Tuning a minibinder against an NlpC/P60 domain-containing protein

The starting design is a 93-residue minibinder that lays its first two helices against its target, an NlpC/P60 domain-containing protein.

Target sequence: MTSDDVINAMLATEYERGARGPDAWDCWGLVCEVCRLMNWPAPYDPLAHSDDPRGLLTIFRQHVLAEDWKLTDCQDGAVAFFGKFAAARHAGIVINGGVLHTREDTGPQWLAPEDLDEHKIEYALWAR

Starting design: MKKLEKNGLYDYKEARKIVNRLFAEINAEESYSPKDITEIKELFRKRIKKSKKKEFSLEEVLKVLEAIKDEVKNEGMKEILDRMIDILKEKIQ

Folding the sequences together gives this model.
């Protein structure tokens, strides 16, 4: 699949907390599925059978802190974490120069860095 | 998500999911610009949020999509909206 095919496929899904597809995903489920579809290294998914809202912070700590992920610019395969002051409340993945993510209040979206900056959305990108 | 019924009423979250399903149907045959799709979804979300209505009929969802089409200048977005509108009209009938 091309990157645009992967993005379109995810944009056609719904958000559901704890969901792991095929028709609905939560934010981390979407990140993992994009990696699978792109043949990128898959991040660890301890939430596959959980809907705990605090699970994303655990994932952030495990991957970023324990696995030594590095801050990066907008490069495909980078993982985005959203939120202020170490409060990783939401996650996405860089694909085709933009951040693909899904949220309960919006569903799946693809936003370029200039769109995120224009809306003053706080985020950081992490190379794996 | 619930089956779409001609006379059904849909809350804010369900109305947003109707638009996602309409996109899923057109995406079955063709890929579209991710930026254009995202902007359409965002414009829809903002309009239904601004309305402050708690429930929407399929006809009301259709009217919002038509209003968005009339306001956008981007030809790619117009094409996507035309396809979504056509599918939704079939489901209302």
């Amino acid at each position: 699949m091309t990157s645009d095919d992967v993005i379109n496929a995810m944009l056609a899904t719904e958000y559901e907390r704890g969901a792991r597809g095929p028709d609905a995903w939560d934010c981390w489920g979407l990140v993992c599925e994009v990696c699978r579809l792109m043949n990128w290294p898959a991040p660890y998914d301890p939430l596959a059978h959980s809907d705990d809202p605090r699970g994303l912070l655990t994932i952030f700590r495990q991957h970023v802190l324990a696995e030594d992920w590095k801050l990066t610019d907008c490069q495909d395969g980078a993982v985005a974490f959203f939120g202020k002051f170490a409060a990783a409340r939401h996650a996405g993945i860089v694909i085709n120069g933009g951040v693909l993510h899904t949220r309960e209040d919006t569903g799946p979206q693809w936003l370029a860095p200039e769109d995120l900056d224009e809306h003053k959305i706080e985020y950081a990108l992490w190379a794996r | 998500m619930k089956k779409l019924e001609k006379n059904g009423l849909y809350d804010y979250k369900e109305a947003r999911k109707i638009v996602n399903r309409l996109f899923a149907e057109i995406n079955a045959e063709e890929s579209y610009s991710p930026k254009d799709i995202t902007e359409i979804k965002e414009l829809f979300r903002k309009r239904i949020k601004k309305s402050k209505k708690k429930e929407f009929s399929l006809e009301e969802v259709l009217k919002v999509l038509e209003a968005i089409k009339d306001e956008v200048k981007n030809e790619g977005m117009k094409e996507i909206l035309d396809r979504m509108i056509d599918i939704l009209k079939e489901k209302i009938q």

Binder helix 1 runs from the target loop at E104 and D105 to the target helix bearing N8, L11 and A12. The binder's connecting loop meets target D5 and N8, and helix 2 lies along the target strand around W110. All structures and outcomes here come from computational prediction, and none from measurement. Each mutant is made from the best binder so far, called the parent, and compared with it.

1. Binder F23 rests against target N8, L11 and A12. What does F23->T do? Result: The mutant is predicted to bind worse. Threonine only grazes target L11, and binder P34 loses contact with target W110. A small polar side chain probably cannot cover the patch that the aromatic ring covers.

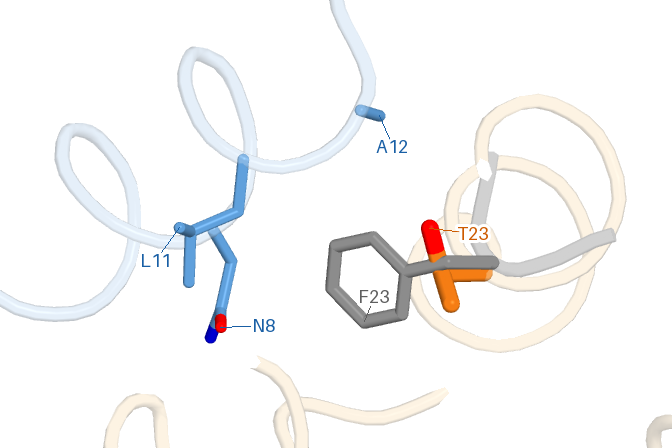
F23->T beside target N8, L11 and A12, with the old side chain gray, the new one orange and target residues blue. These views use one predicted model apiece and draw its polar contacts as dashes; a bond that most other predictions lack is treated as absent in the text.

2. Binder T38, in helix 2, touches target Q109 and L111 and hydrogen-bonds to the backbone of target W110. How does T38->Y fare? Result: It is strongly disfavored by the calculation. The binder cannot be placed reliably, so its new contacts are unknown. Tyrosine may be too long to fit where threonine's hydroxyl reaches the strand.

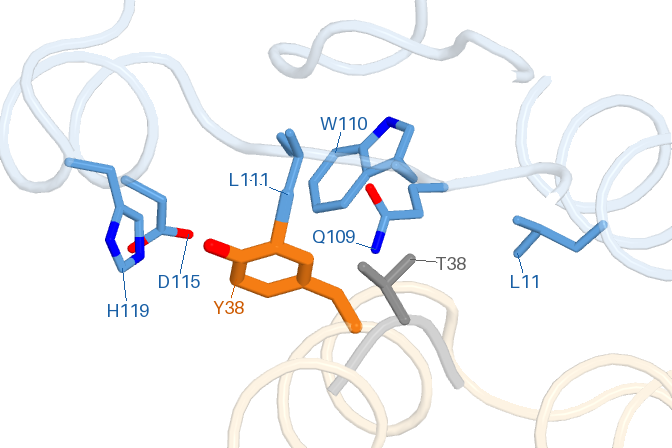
T38->Y with target L11, Q109, W110 and L111.

3. What if T38->Y, at that same strand contact, is paired with R45->I, replacing an arginine that leans on target T106? Result: Predicted binding is greatly reduced. Again no dependable arrangement emerges. The tyrosine alone does this much, so we learn little about isoleucine except that it offers no rescue.

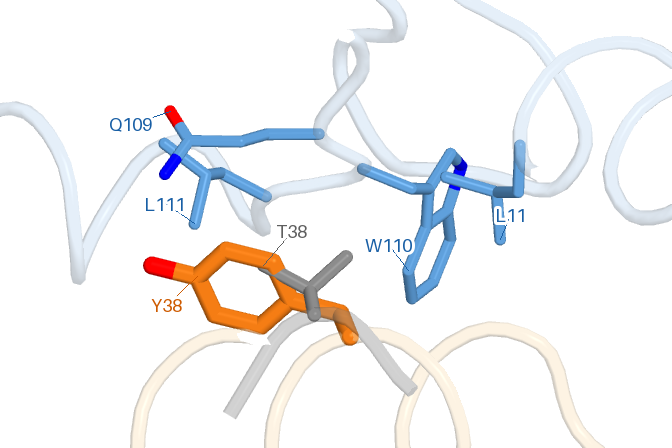
T38->Y in the double mutant, near target Q109, W110 and L111.

4. Binder N27 hydrogen-bonds to target N8, while binder T38 holds the target strand. What follows from N27->S with T38->R? Result: The modelled interaction gets much weaker, and the binder's position is uncertain. Arginine, like tyrosine, may crowd the strand, though its effect cannot be separated from the serine's.

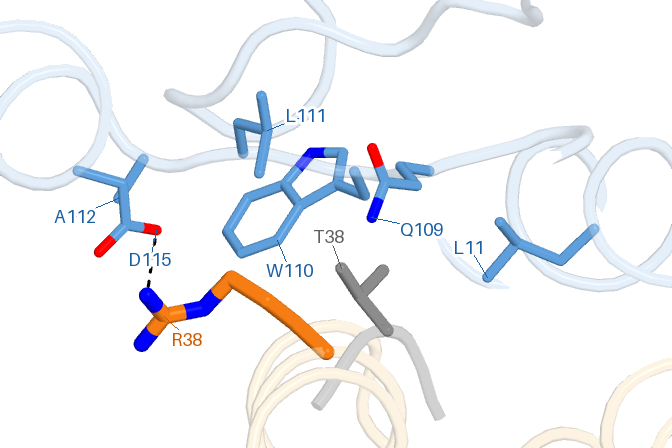
T38->R among target Q109, W110, L111 and D115.

5. Binder K13 forms a salt bridge with target E104, and binder T38 and K41 bond to the target backbone at W110 and L11, respectively. How about K13->R, T38->V and K41->S together? Result: The combination is computed to be highly unfavorable, with no trustworthy pose. Valine is about threonine's size but has no hydroxyl, and serine lacks lysine's reach, so lost backbone bonds are a plausible cause.

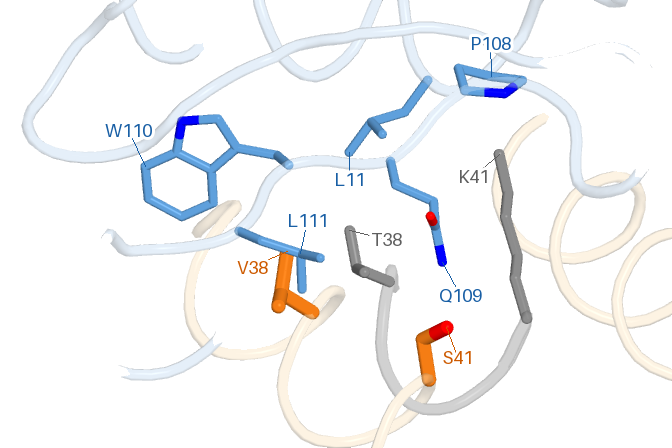
T38->V and K41->S with target L11, P108, Q109 and W110.

6. Binder N27 bonds to target N8, binder R45 touches target T106, and binder F56 has no lasting target contact. What comes of N27->R, R45->Q and F56->W? Result: Predicted binding is improved, and this mutant becomes the parent. R27 stretches across target N8, A9 and A12, bonding to the N8 backbone. Q45 bonds to the backbone of target T106, while W56 still has no steady partner. Binder Y12, K41 and E42 also gain hydrogen bonds, to target D105, P108 and H119 respectively. The wider polar network probably helps, but no single change can take the credit.

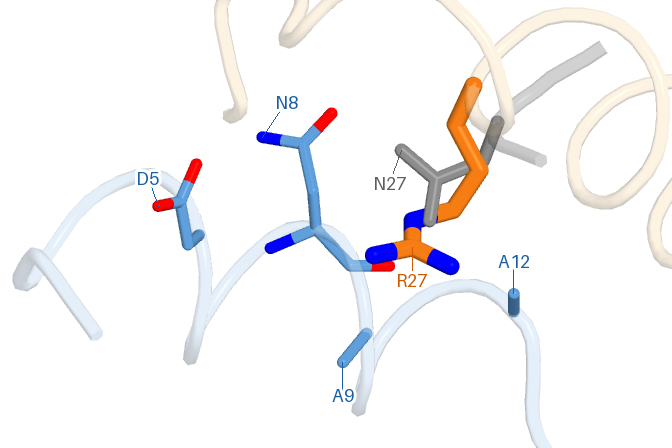
N27->R alongside target D5, N8, A9 and A12.

7. Binder Y32 bonds through its backbone to target N8, and binder T38 to the backbone of target W110. Where do Y32->I and T38->V take us? Result: The modelled interaction gets weaker. I32 keeps its backbone bond, whereas V38 sits against target L11 and W110 without one. Nearby contacts rearrange, and binder S31 loses its bond to target D5. Valine evidently can fit, which points to the missing hydroxyl, although the isoleucine may contribute.

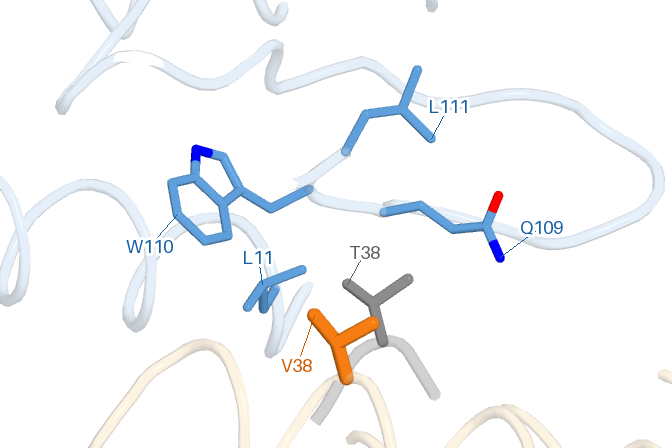
T38->V next to target L11, Q109, W110 and L111.

8. In the parent, binder K35 lies against target W110 and forms a salt bridge with target D115. Does K35->R make a difference? Result: It is favored by the calculation and is carried forward. Arginine keeps both contacts and adds a salt bridge to target E114, while binder E42 settles against target H119. The broad guanidinium group seems well suited to spanning neighboring acids.

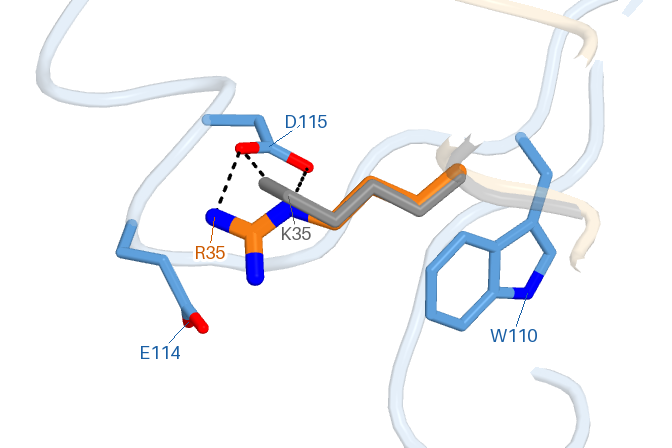
K35->R with target W110, E114 and D115.

9. Binder R27 covers target N8, A9 and A12, and binder E42 hydrogen-bonds to target H119. What happens with R27->K and E42->D, which both preserve charge? Result: This mutant is predicted to bind much worse. K27 covers the same residues, but D42 has no stable target contact. The shorter acid is the likelier cause, though it is not tested alone. Equal charge need not mean equal reach.

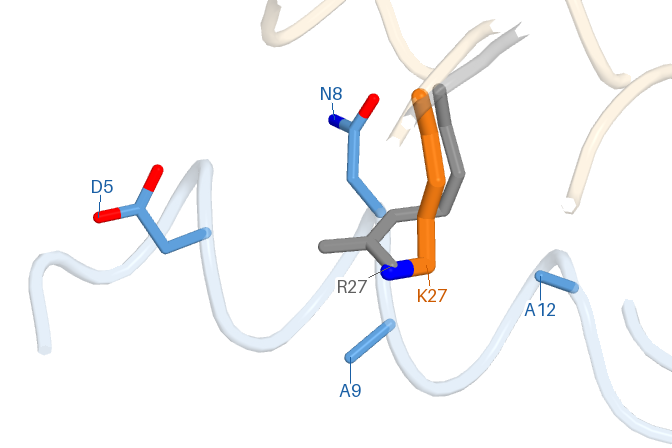
R27->K beside target D5, N8, A9 and A12.

10. Binder N20 bonds to the backbone of target T13, binder A24 brushes target A12, and binder R35 pairs with target E114 and D115. How do N20->E, A24->F and R35->Q fare? Result: The calculation strongly disfavors them and gives no reliable placement. Added bulk on helix 1 and a more negative charge facing an acidic target could both contribute.

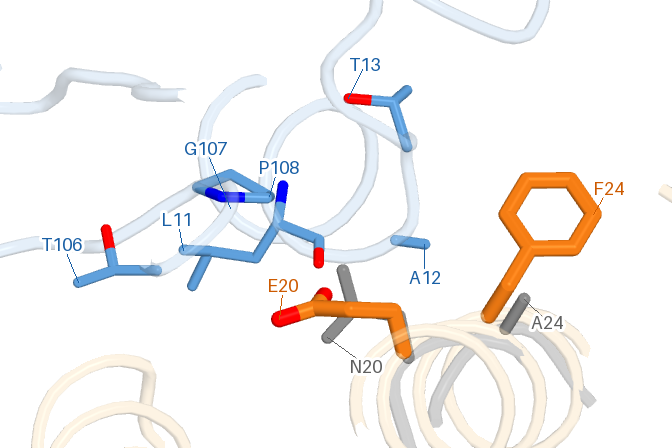
N20->E and A24->F, with the mutant laid onto the parent's pose, near target A12, T13 and P108.

11. Along helix 1, binder K13 pairs with target E104, and binder R16 and N20 bond to the target backbone at E104 and T13. What is the effect of K13->N, R16->T and N20->S? Result: Predicted binding is sharply reduced. The salt bridge and those backbone bonds disappear. T16 still meets target T106, but N13 and S20 only skim the surface. Together, the shorter side chains probably fail to span the gap.

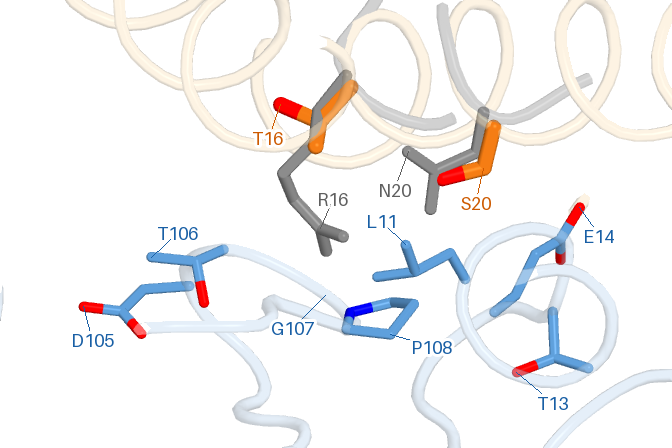
R16->T and N20->S facing target L11, T13, D105 and T106.

12. And N20->G alone, at the residue that bonds to the backbone of target T13? Result: It is computed to be very unfavorable. Glycine makes only glancing contact with target A12, and in helix 2, binder T38 and E42 lose packing too. Asparagine may help seat both helices, and glycine's flexibility may also loosen helix 1.

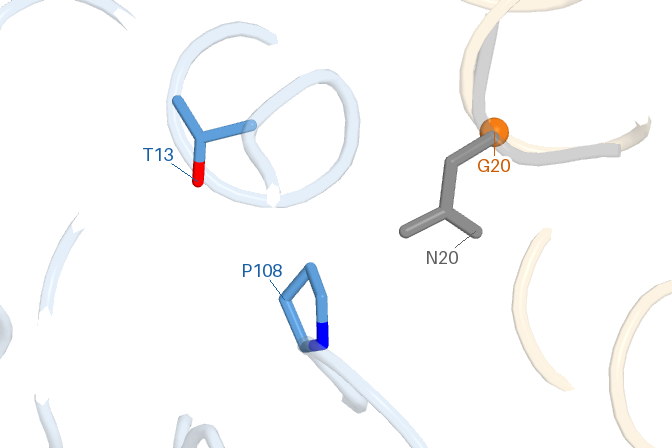
N20->G with target T13 and P108.

13. Binder K13 has its salt bridge to target E104, while binder M77, in helix 4, makes no consistent target contact. What do K13->R and M77->A do? Result: The modelled interaction gets stronger, making this the new parent. The binder shifts, leaving R13 without the bridge and just brushing target D105; A77 has no steady partner. Binder R16 trades its backbone bond for a salt bridge with target D105, binder K17 bonds to the backbone of target E104, and binder K2 reaches target E14. The gain may come from this repositioning, but the contacts do not show which change drives it.

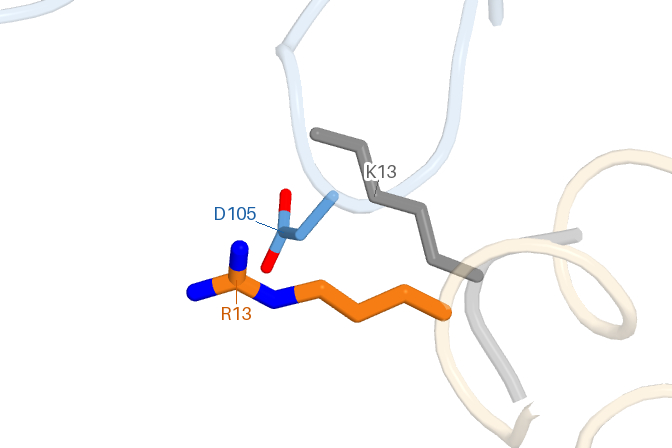
K13->R near target D105, with the old binder laid onto the new pose.

14. Binder M1 now touches target E14, and binder R35 lies on target W110 while pairing with target E114. What about M1->L with R35->Q? Result: The pair is heavily disfavored by the calculation. L1 lets go of the target, and Q35 keeps the tryptophan contact without the salt bridge. The pose moves, breaking binder R16's bridge to target D105. Lost charge at position 35 would fit mutants 8 and 10, though leucine may share the cost.

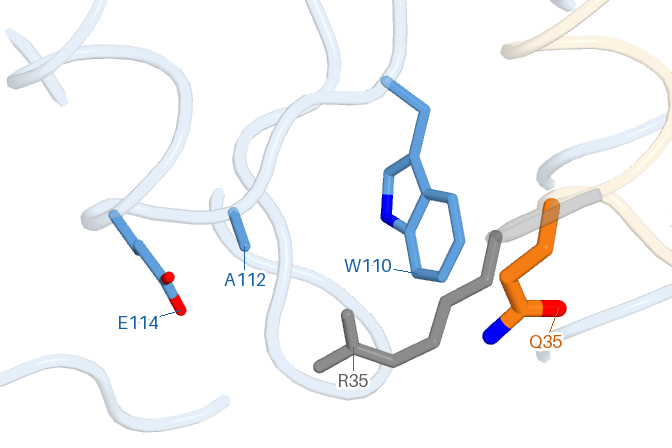
R35->Q beside target W110, A112 and E114.

15. Binder S31 nestles against target D4 and N8 and hydrogen-bonds to both the backbone and side chain of target D5. How does S31->N compare? Result: The mutant is predicted to bind far worse. Asparagine scarcely contacts target D5, and binder K2, K17 and E42 lose packing, although binder R13 gains a bridge to target E104. The start of this target helix appears to need a compact hydroxyl, which a longer amide cannot mimic.

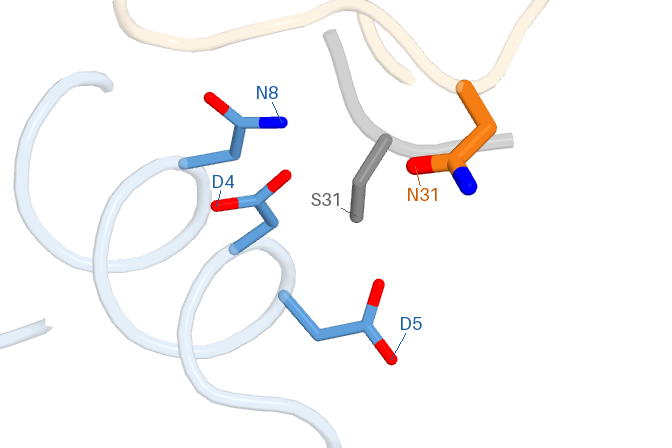
S31->N with target D4, D5 and N8.

16. Binder K41 bonds to the target backbone at T106 and P108 and rests on target Q109. What does K41->L bring? Result: The modelled interaction becomes far weaker. Leucine lies only loosely near target L11 and P108, and binder R16 loses its salt bridge. Lysine's amine can donate hydrogen bonds to backbone carbonyls, and the inability of a hydrocarbon side chain to do so probably explains the loss.

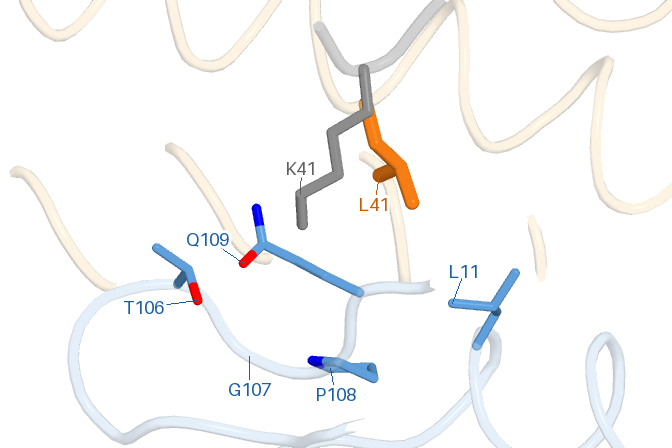
K41->L among target L11, T106, P108 and Q109.

17. Binder F23 covers target N8, L11 and A12, and binder S31 bonds to target D5. What happens with F23->I and S31->K? Result: Predicted binding is greatly reduced. In a shifted pose, I23 hardly reaches target A12, while K31 forms a salt bridge with target D5 but lacks serine's backbone bond. The new charge pair apparently cannot offset the lost ring and hydroxyl, in line with mutants 1 and 15.

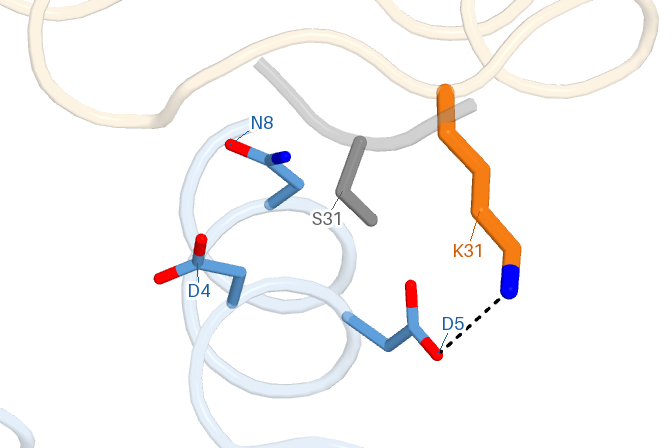
S31->K next to target D4, D5 and N8.

The best design overall is mutant 13, which is predicted to bind far better than the start and has a confidently modelled interface. It carries K13->R, N27->R, K35->R, R45->Q, F56->W and M77->A.

Final design: MKKLEKNGLYDYREARKIVNRLFAEIRAEESYSPRDITEIKELFQKRIKKSKKKEWSLEEVLKVLEAIKDEVKNEGAKEILDRMIDILKEKIQ

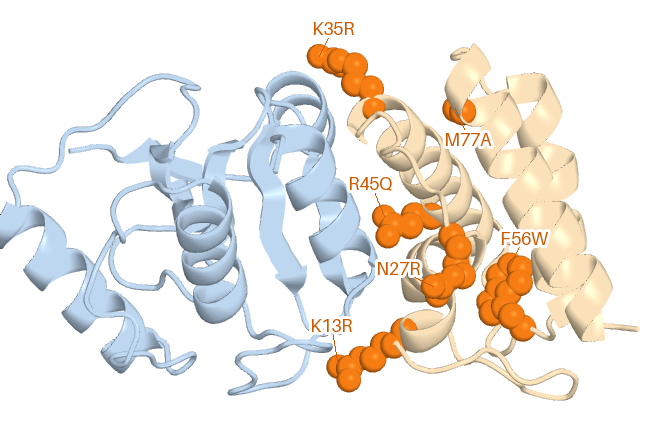
The whole final complex, with the target pale blue, the binder pale orange and side chains that differ from the start as orange spheres.

So what does this target want from a binder? The predictions favor a modest hydrophobic center surrounded by polar groups of just the right length. At the center, binder F23 lays an aromatic ring over target N8, L11 and A12. Binder P34 and I37, never varied, add packing around target I7, L11 and W110.

Much of the surrounding grip is on the target's backbone. The predictions favor small hydroxyl residues at binder positions 31 and 38, serine for target D5 and threonine for target W110. They favor asparagine at binder position 20, which bonds to target L11 and P108 in the final pose, and lysine at 41, which reaches target T106 and P108. At the edges, basic side chains meet acids: binder R35 pairs with target E114, binder R16 with target D105, and binder R21 with target E14. Arginine at 35 is the only gain traced to a single change. Binder E42 appears to need its full length to reach target H119.

The calculations argue against shrinking binder F23, putting glycine at 20, enlarging 31 or 38, and replacing the amine at 41 with a hydrocarbon. Less directly, since the evidence comes from combined changes, they also advise against removing the hydroxyl at 38, neutralizing 35, or shortening the side chains at 16 and 42.